# Editing a nanobody against restriction endonuclease subunit S

The target was restriction endonuclease subunit S from Enterobacterales, possibly a single domain of it.

Target sequence: MTRSYKDIAHFTAGSHISRIQQSADGPAFRFYATEQFLVDDWQSAFVSAEKEQWVKTHQDVVLAQKGDVVISLIHGKAVRVSADNAGRILGNNYVKVDVNDSQINAAWFLWHFNESPEGRRQRIQTTQGSTVVQRIAVNELKNFTVTLPPLAQQKAMGGLYLAAREKRFYQQRIAALSEQQILRLLSGMI

Starting nanobody, numbered sequentially rather than by an antibody scheme: QVQLQESGGGLVQAGGSLRLSCTTSGFTFILGLLSWFRQAPGEEREFVGRIDPLNGSTRYADSVKGRFTISRDNAKNTFYLQMNSLKTEDTAVYYCAALFPPRDESYWGQGTQVTVSS

Modelled complex:
């Protein structure tokens, strides 16, 4: 059954960071930016603390919470927020996605947006035409179409997707260990 | 079964040094993001530092940067926290942890007390 993304999920655009009113007595927040996204996409092991900025504010801001599905509009990719990156302000290059669990499985949504032919085609269509890097417009994202299998099949497919990503993550780290062992051996020969 | 065990805590005077050890088992050591946290009485648990044992990259909380150093011995499945120039505000129970990003899982030791006297 074919649906629109806006019919199966709620999309909350991130906060406009330049418009946050600072308040010295407000709660302190750090930001969800490219470094946090790369960690949650399993491309980087952790974020450098020395480069982080924070703000104190009483203003209502959009926060990334543990387990949230967020889309980077610049990278065109969806991730789940890790515990390490929870409680950070999502900027306006990010969208929080609250899927309707009765209609769509969250892990299956990640696969559909990130990897499926249907998702990839639509992402490509929104970025065509400019020599400047284009970000996905939230209104275009809401109008993406999705062909939904039964929820049980979605859960099975979403589980396989996450398992495949987990396997690749650890295989890449094991391969790096093997290379380091060889490099240490070579260093010991001289 | 994943296990982490801290050792090396104790009483030390301000300005002194102490080295904590965390011995691990039940997982492939190089695959965990190996971390230290601390908790003072009545306070929330605070991040201290982390090492990626694969490449040796480290990250530290601002409050300990320049004074604390994390290292590892992959052959012994052990990682360390070297604490120098200790201050009374460093008094806490120190916990080691292993974090596994794909499933957002973490495993924790039972903690070791560090007390810094003036």
């Amino acid at each position: 059954m074919t649906r629109s993304y806006k019919d199966i999920a709620h999309f909350t655009a991130g906060s406009h960071i330049s418009r946050i009113q600072q308040s010295a007595d407000g709660p302190a927040f750090r930001f969800y930016a490219t470094e946090q996204f790369l960690v949650d996409d399993w491309q980087s092991a952790f974020v450098s603390a020395e480069k982080e900025q924070w703000v104190k504010t009483h203003q209502d801001v959009v926060l990334a919470q543990k387990g949230d599905v967020v889309i980077s509009l610049i990278h065109g990719k969806a991730v789940r927020v890790s515990a390490d990156n929870a409680g950070r302000i999502l900027g306006n290059n990010y969208v929080k996605v609250d899927v309707n669990d009765s209609q769509i499985n969250a892990a299956w949504f990640l696969w559909h947006f990130n990897e499926s032919p249907e998702g990839r085609r639509q992402r490509i269509q929104t970025t065509q035409g400019s020599t400047v890097v284009q970000r996905i417009a939230v209104n275009e994202l809401k109008n993406f179409t999705v062909t939904l299998p039964p929820l049980a099949q979605q859960k099975a497919m979403g589980g396989l997707y996450l398992a495949a990503r987990e396997k690749r993550f650890y295989q890449q780290r094991i391969a790096a260990l093997s290379e380091q062992q060889i490099l240490r051996l070579l260093s010991g020969m001289i | 079964q994943v296990q982490l065990q801290e050792s090396g805590g104790g009483l030390v005077q301000a300005g002194g040094s102490l080295r904590l050890s965390c011995t691990t088992s039940g997982f492939t050591f190089i695959l965990g993001l190996l971390s230290w946290f601390r908790q003072a009485p009545g306070e929330e648990r605070e991040f201290v530092g982390r090492i990626d044992p694969l490449n040796g990259s480290t990250r530290y909380a601002d409050s300990v940067k320049g004074r604390f150093t994390i290292s590892r011995d992959n052959a012994k499945n052990t990682f360390y926290l070297q604490m120098n120039s200790l201050k009374t505000e460093d008094t806490a129970v120190y916990y080691c942890a292993a974090l596994f990003p794909p499933r957002d899982e973490s495993y924790w030791g039972q903690g070791t007390q560090v007390t810094v006297s003036s």

The structures and the effects of every edit were computed predictions, not measurements.

## 1. L33A+D52E

L33A+D52E, applied to the starting nanobody, yielded a looser predicted binder. The start therefore remained the reference, meaning the best design so far.

Binder Leu33 had rested against target Ala45, while binder Asp52 touched target Phe46 and formed a salt bridge with Arg173. Alanine offers less surface and glutamate pushes the charge farther out, but the candidate could not be placed reliably enough to show either effect.

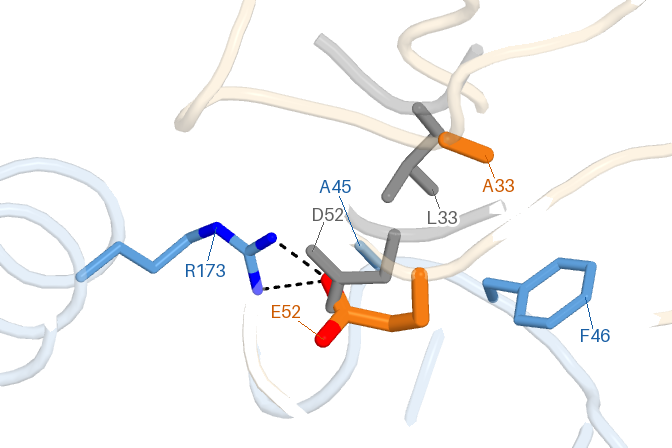
L33A+D52E near target Ala45, Phe46 and Arg173, with old side chains gray, new ones orange and target residues blue. These views use one predicted model apiece and draw its polar contacts as dashes; the discussion ignores those that don't recur across predictions.

## 2. R103N

The R103N form was predicted to grip the target far less tightly than the reference.

Arg103, in the binder's CDR3 loop, had lain against Glu166 on a target helix and paired with its charge. Asparagine is shorter and neutral, so losing that salt bridge was a likely cause, although the new binding geometry was uncertain.

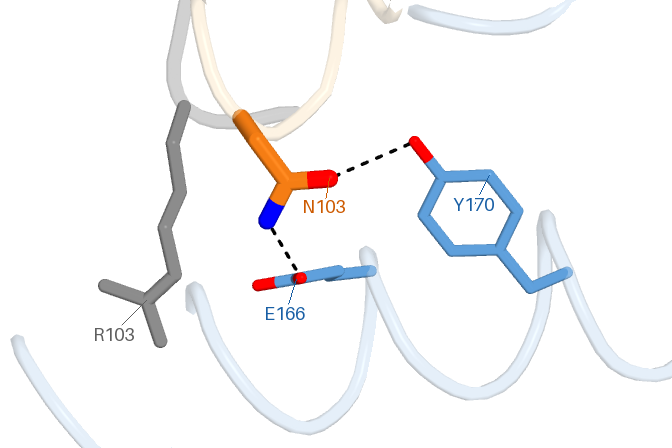
R103N beside target Glu166 and Tyr170.

## 3. L33V+D52Y

Under L33V+D52Y, predicted binding was far worse.

No dependable complex emerged. Tyrosine put a bulky, neutral ring where binder Asp52 had met target Arg173, and valine shortened the side chain facing target Ala45. Either could have contributed.

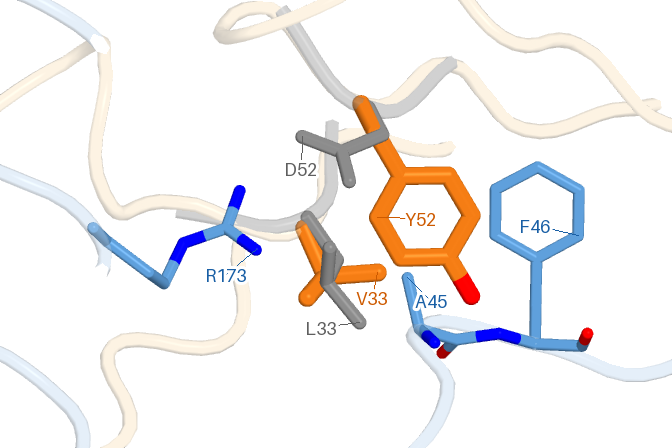
L33V+D52Y laid onto the reference's pose, with target Ala45, Phe46 and Arg173.

## 4. L54D+N55Q

After L54D+N55Q, the binder was expected to hold the target far more loosely than the reference did.

Leu54, in the binder's CDR2, had nestled against target Arg173, Ala176 and Leu177, with a backbone hydrogen bond to Gln180. Binder Asn55 only grazed that glutamine. Burying aspartate's charge on a largely nonpolar patch was plausibly costly, but the edits were not separated and the candidate's placement was unclear.

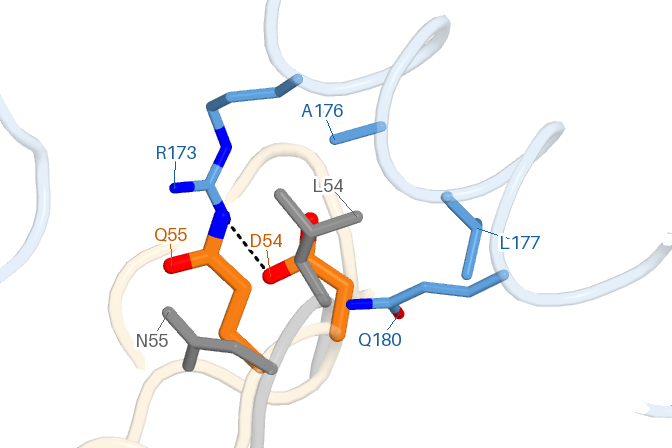
L54D+N55Q with target Arg173, Ala176, Leu177 and Gln180.

## 5. D52E

D52E, applied alone, yielded a far looser predicted binder.

The charge was unchanged, yet no trustworthy pose remained, suggesting that the salt bridge to target Arg173 depended on aspartate's shorter reach. The first candidate carried this edit with L33A and suffered less, a difference the contacts did not explain.

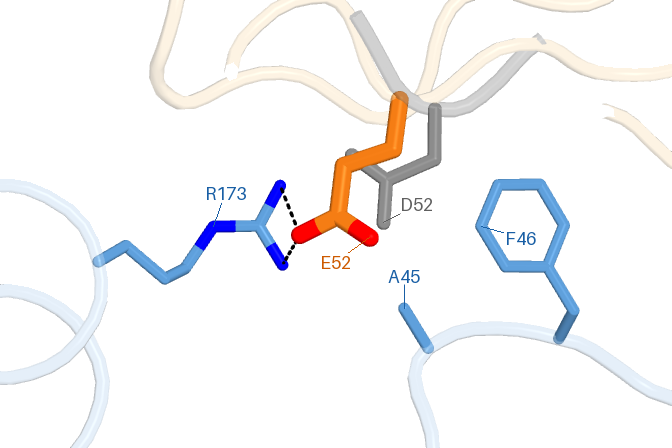
D52E with target Ala45, Phe46 and Arg173.

## 6. L54D+S57F

The L54D+S57F form gripped the target far less tightly in the prediction.

Aspartate again replaced the leucine facing the target helix, while a large ring replaced binder Ser57 beside target Phe46. The complex was poorly defined. A second loss involving L54D cast suspicion on that edit, though crowding by phenylalanine remained possible.

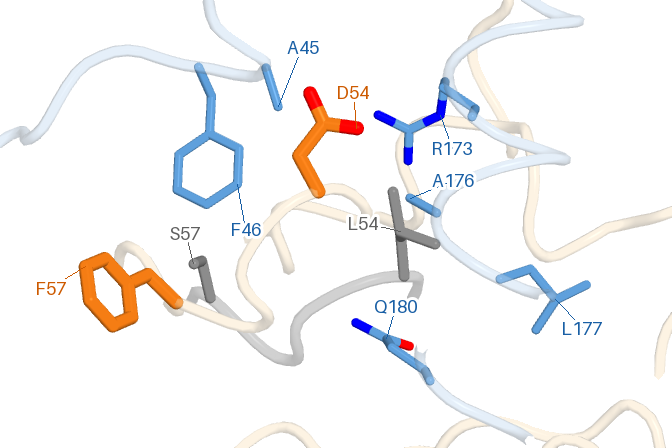
L54D+S57F laid onto the reference's pose, with target Ala45, Phe46, Arg173, Ala176, Leu177 and Gln180.

## 7. S106T

Under S106T, predicted binding was better, and this candidate became the reference.

Threonine added a methyl group in CDR3 while keeping the hydroxyl. Neither residue touched the target consistently, so the contacts did not account for the gain.

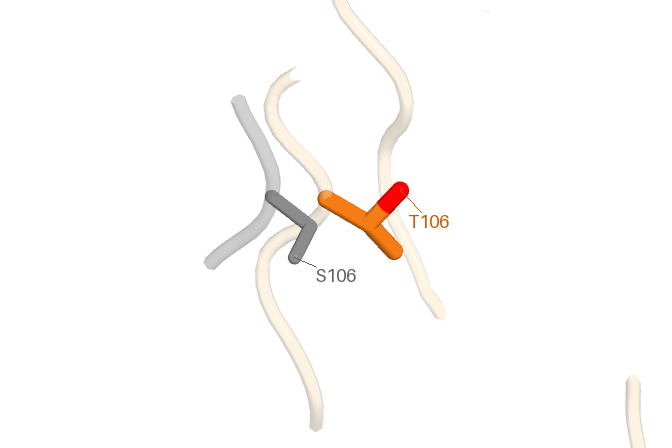
S106T, with no target residue near enough to draw.

## 8. L31Y+T58S

After L31Y+T58S, the binder was predicted to hold on far more tightly than the reference did. Both edits were carried forward alongside S106T.

In CDR1, binder Leu31 had touched target Tyr170. Tyr31 kept that contact and also reached target Ile174, while neighboring binder Ile30 gained packing against target Arg173 and Ile174. Binder position 58 merely brushed target Phe46 before and after. Fuller coverage of the helix by the aromatic ring was the likelier explanation, but neither edit was tried alone.

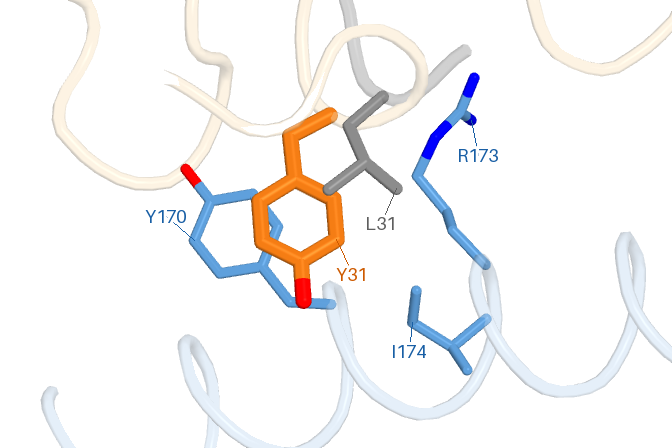
L31Y with target Tyr170, Arg173 and Ile174.

## 9. S57I

S57I, applied to the new reference, yielded a binder of about the same predicted strength and was not kept.

Isoleucine leaned on target Phe46 as serine had, and binder Asp52 gained a contact with target Ala45. The site apparently had room for a larger, nonpolar side chain without rewarding it.

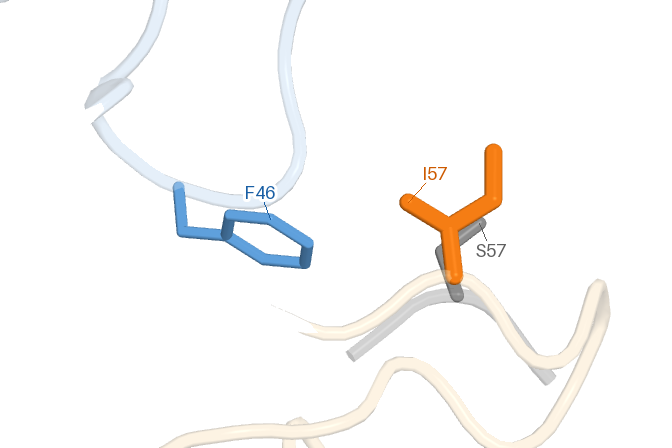
S57I beside target Phe46.

## 10. I30V+L99I

The I30V+L99I form was predicted to grip less tightly than the reference.

Binder Val30 kept the backbone hydrogen bond to target Arg173 and the contact with Leu177, but lost isoleucine's packing on Arg173 and Ile174. Binder position 99 scarcely reached target Asp84 in either form. This pointed to the shorter valine, without excluding L99I.

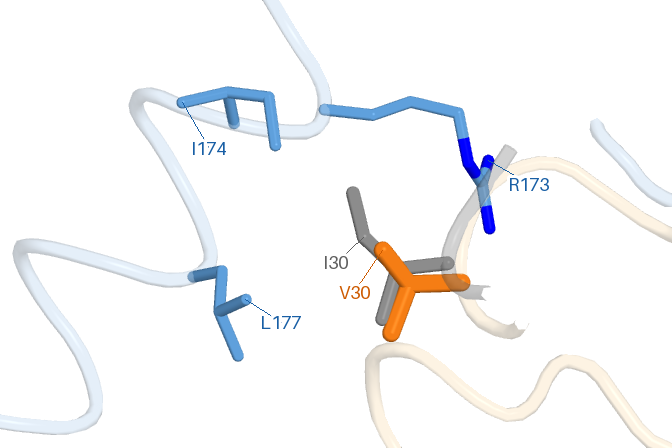
I30V with target Arg173, Ile174 and Leu177.

## 11. I30W+R103L

Under I30W+R103L, computed binding was far worse.

Leucine could not replace binder Arg103's salt bridge to target Glu166, echoing R103N. Tryptophan may also have been too large for the space binder Ile30 filled against the helix. There was no reliable structure in which to check either idea.

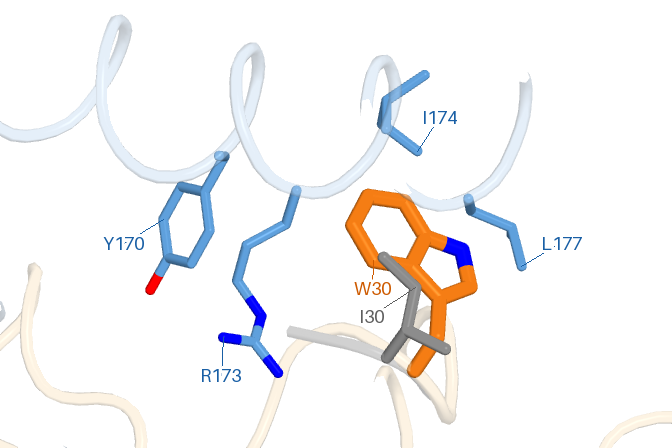
I30W laid onto the reference's pose, with target Tyr170, Arg173, Ile174 and Leu177.

## 12. R50Y+L54N

After R50Y+L54N, the binder's predicted hold was far looser than the reference's.

Binder Arg50 had lain against target Phe46 and formed a salt bridge with Asp84. Tyrosine removed that positive charge, while asparagine made binder position 54 polar. Either might explain why the candidate found no convincing placement.

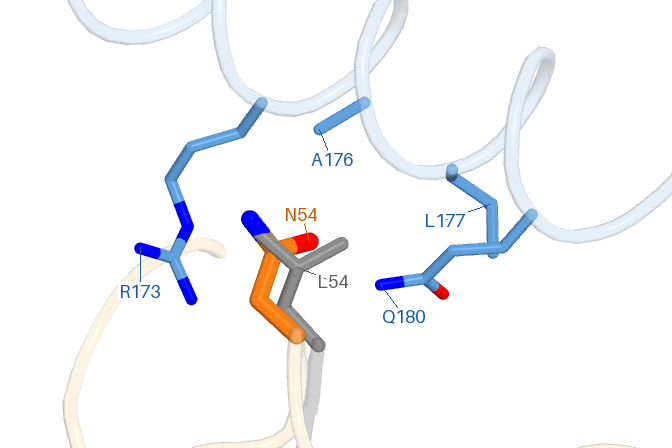
L54N laid onto the reference's pose, with target Arg173, Ala176, Leu177 and Gln180.

## 13. L54W+R59I

L54W+R59I, applied to the reference, yielded a far looser predicted binder.

Tryptophan kept binder position 54 hydrophobic but may have overfilled its site on the helix. Isoleucine replaced binder Arg59, which had touched target Phe46 and hydrogen-bonded to the backbone of Val47, a bond no hydrocarbon side chain can make. With paired edits and an uncertain pose, the cause stayed open.

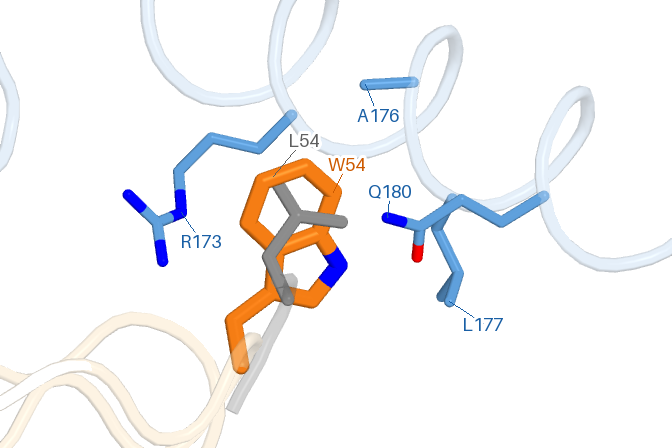
L54W with target Arg173, Ala176, Leu177 and Gln180.

## 14. Y31W+D104V

The Y31W+D104V form was expected to grip the target far less tightly.

Binder Asp104 had sat against target Ser82 and Ala83, hydrogen-bonding to the latter's backbone. Valine's side chain cannot do so, and tryptophan may have fitted target Tyr170 and Ile174 less well than binder Tyr31. The complex was too uncertain to distinguish these explanations.

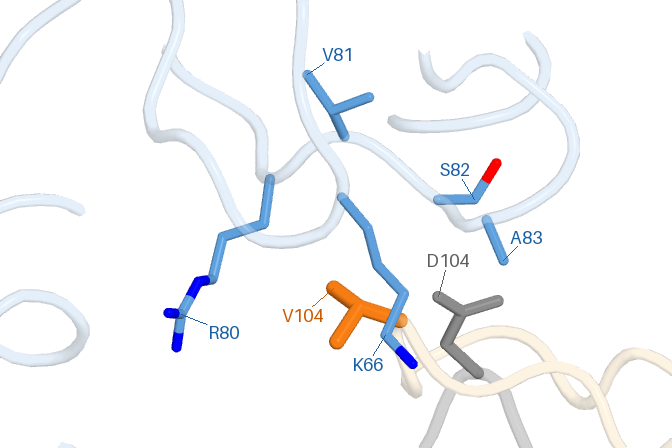
D104V with target Lys66, Arg80, Val81, Ser82 and Ala83.

## 15. R59Y+L99N

Under R59Y+L99N, predicted binding was worse, and the reference stood.

Binder Tyr59 lay along target Phe46, Ser48 and Ala49, exchanging arginine's hydrogen bond to the target's Val47 backbone for one to its Glu52. Binder Asn99 made no lasting contact. Elsewhere, binder Asp52 gained target Ala45, but binder Ile30 and Arg50 lost their packing on target Ile174 and Phe46, respectively. Those losses may have outweighed the new contacts.

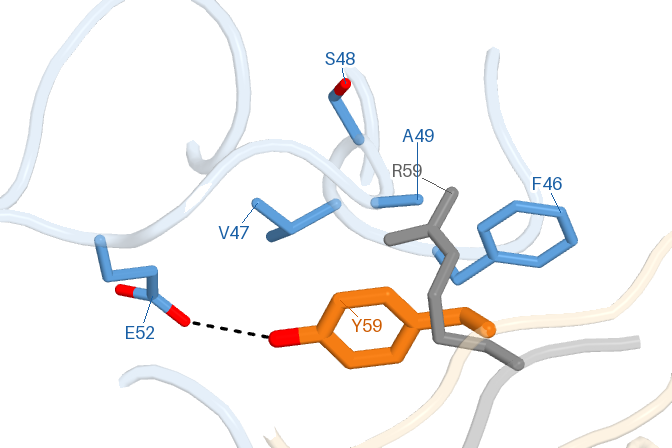
R59Y with target Phe46, Val47, Ser48, Ala49 and Glu52.

## The final design and what the target favored

The best design was L31Y+T58S+S106T, with a confidently modelled interface and far better predicted binding than the start.

Final sequence: QVQLQESGGGLVQAGGSLRLSCTTSGFTFIYGLLSWFRQAPGEEREFVGRIDPLNGSSRYADSVKGRFTISRDNAKNTFYLQMNSLKTEDTAVYYCAALFPPRDETYWGQGTQVTVSS

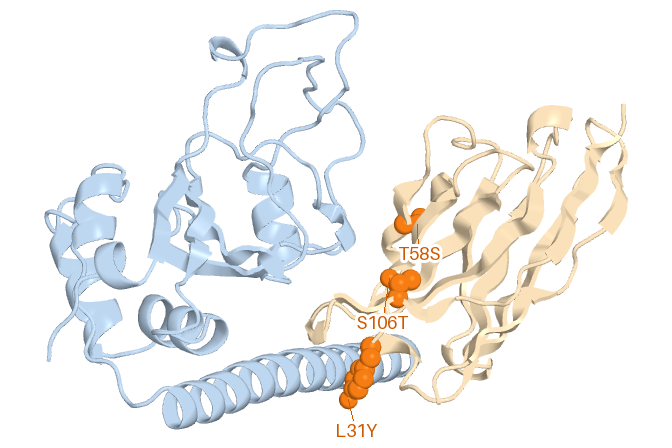
The final complex, with the target pale blue, the binder pale orange and the L31Y+T58S+S106T side chains as orange spheres.

The predictions favored close packing along the target helix from Tyr170 to Leu177, supplied by binder Ile30, Tyr31 and Leu54. Binder Pro101 and Pro102, never edited, covered target Trp42 and Phe169. Binder Thr106 also helped, for reasons the contacts did not reveal.

Around that packing, the predictions favored matched charges. Single edits gave the clearest support to binder Asp52 opposite target Arg173 and binder Arg103 opposite target Glu166. Paired edits gave weaker support to keeping binder Arg50 for target Asp84, and binder Arg59 and Asp104 for hydrogen bonds to the target's backbone.

In the binder, the predictions argued against lengthening Asp52 or neutralizing Arg103. More tentatively, they disfavored polar residues at position 54, smaller ones at 30, and tryptophan at 30, 31 or 54. This target appeared to want side chains matched in size as well as chemistry.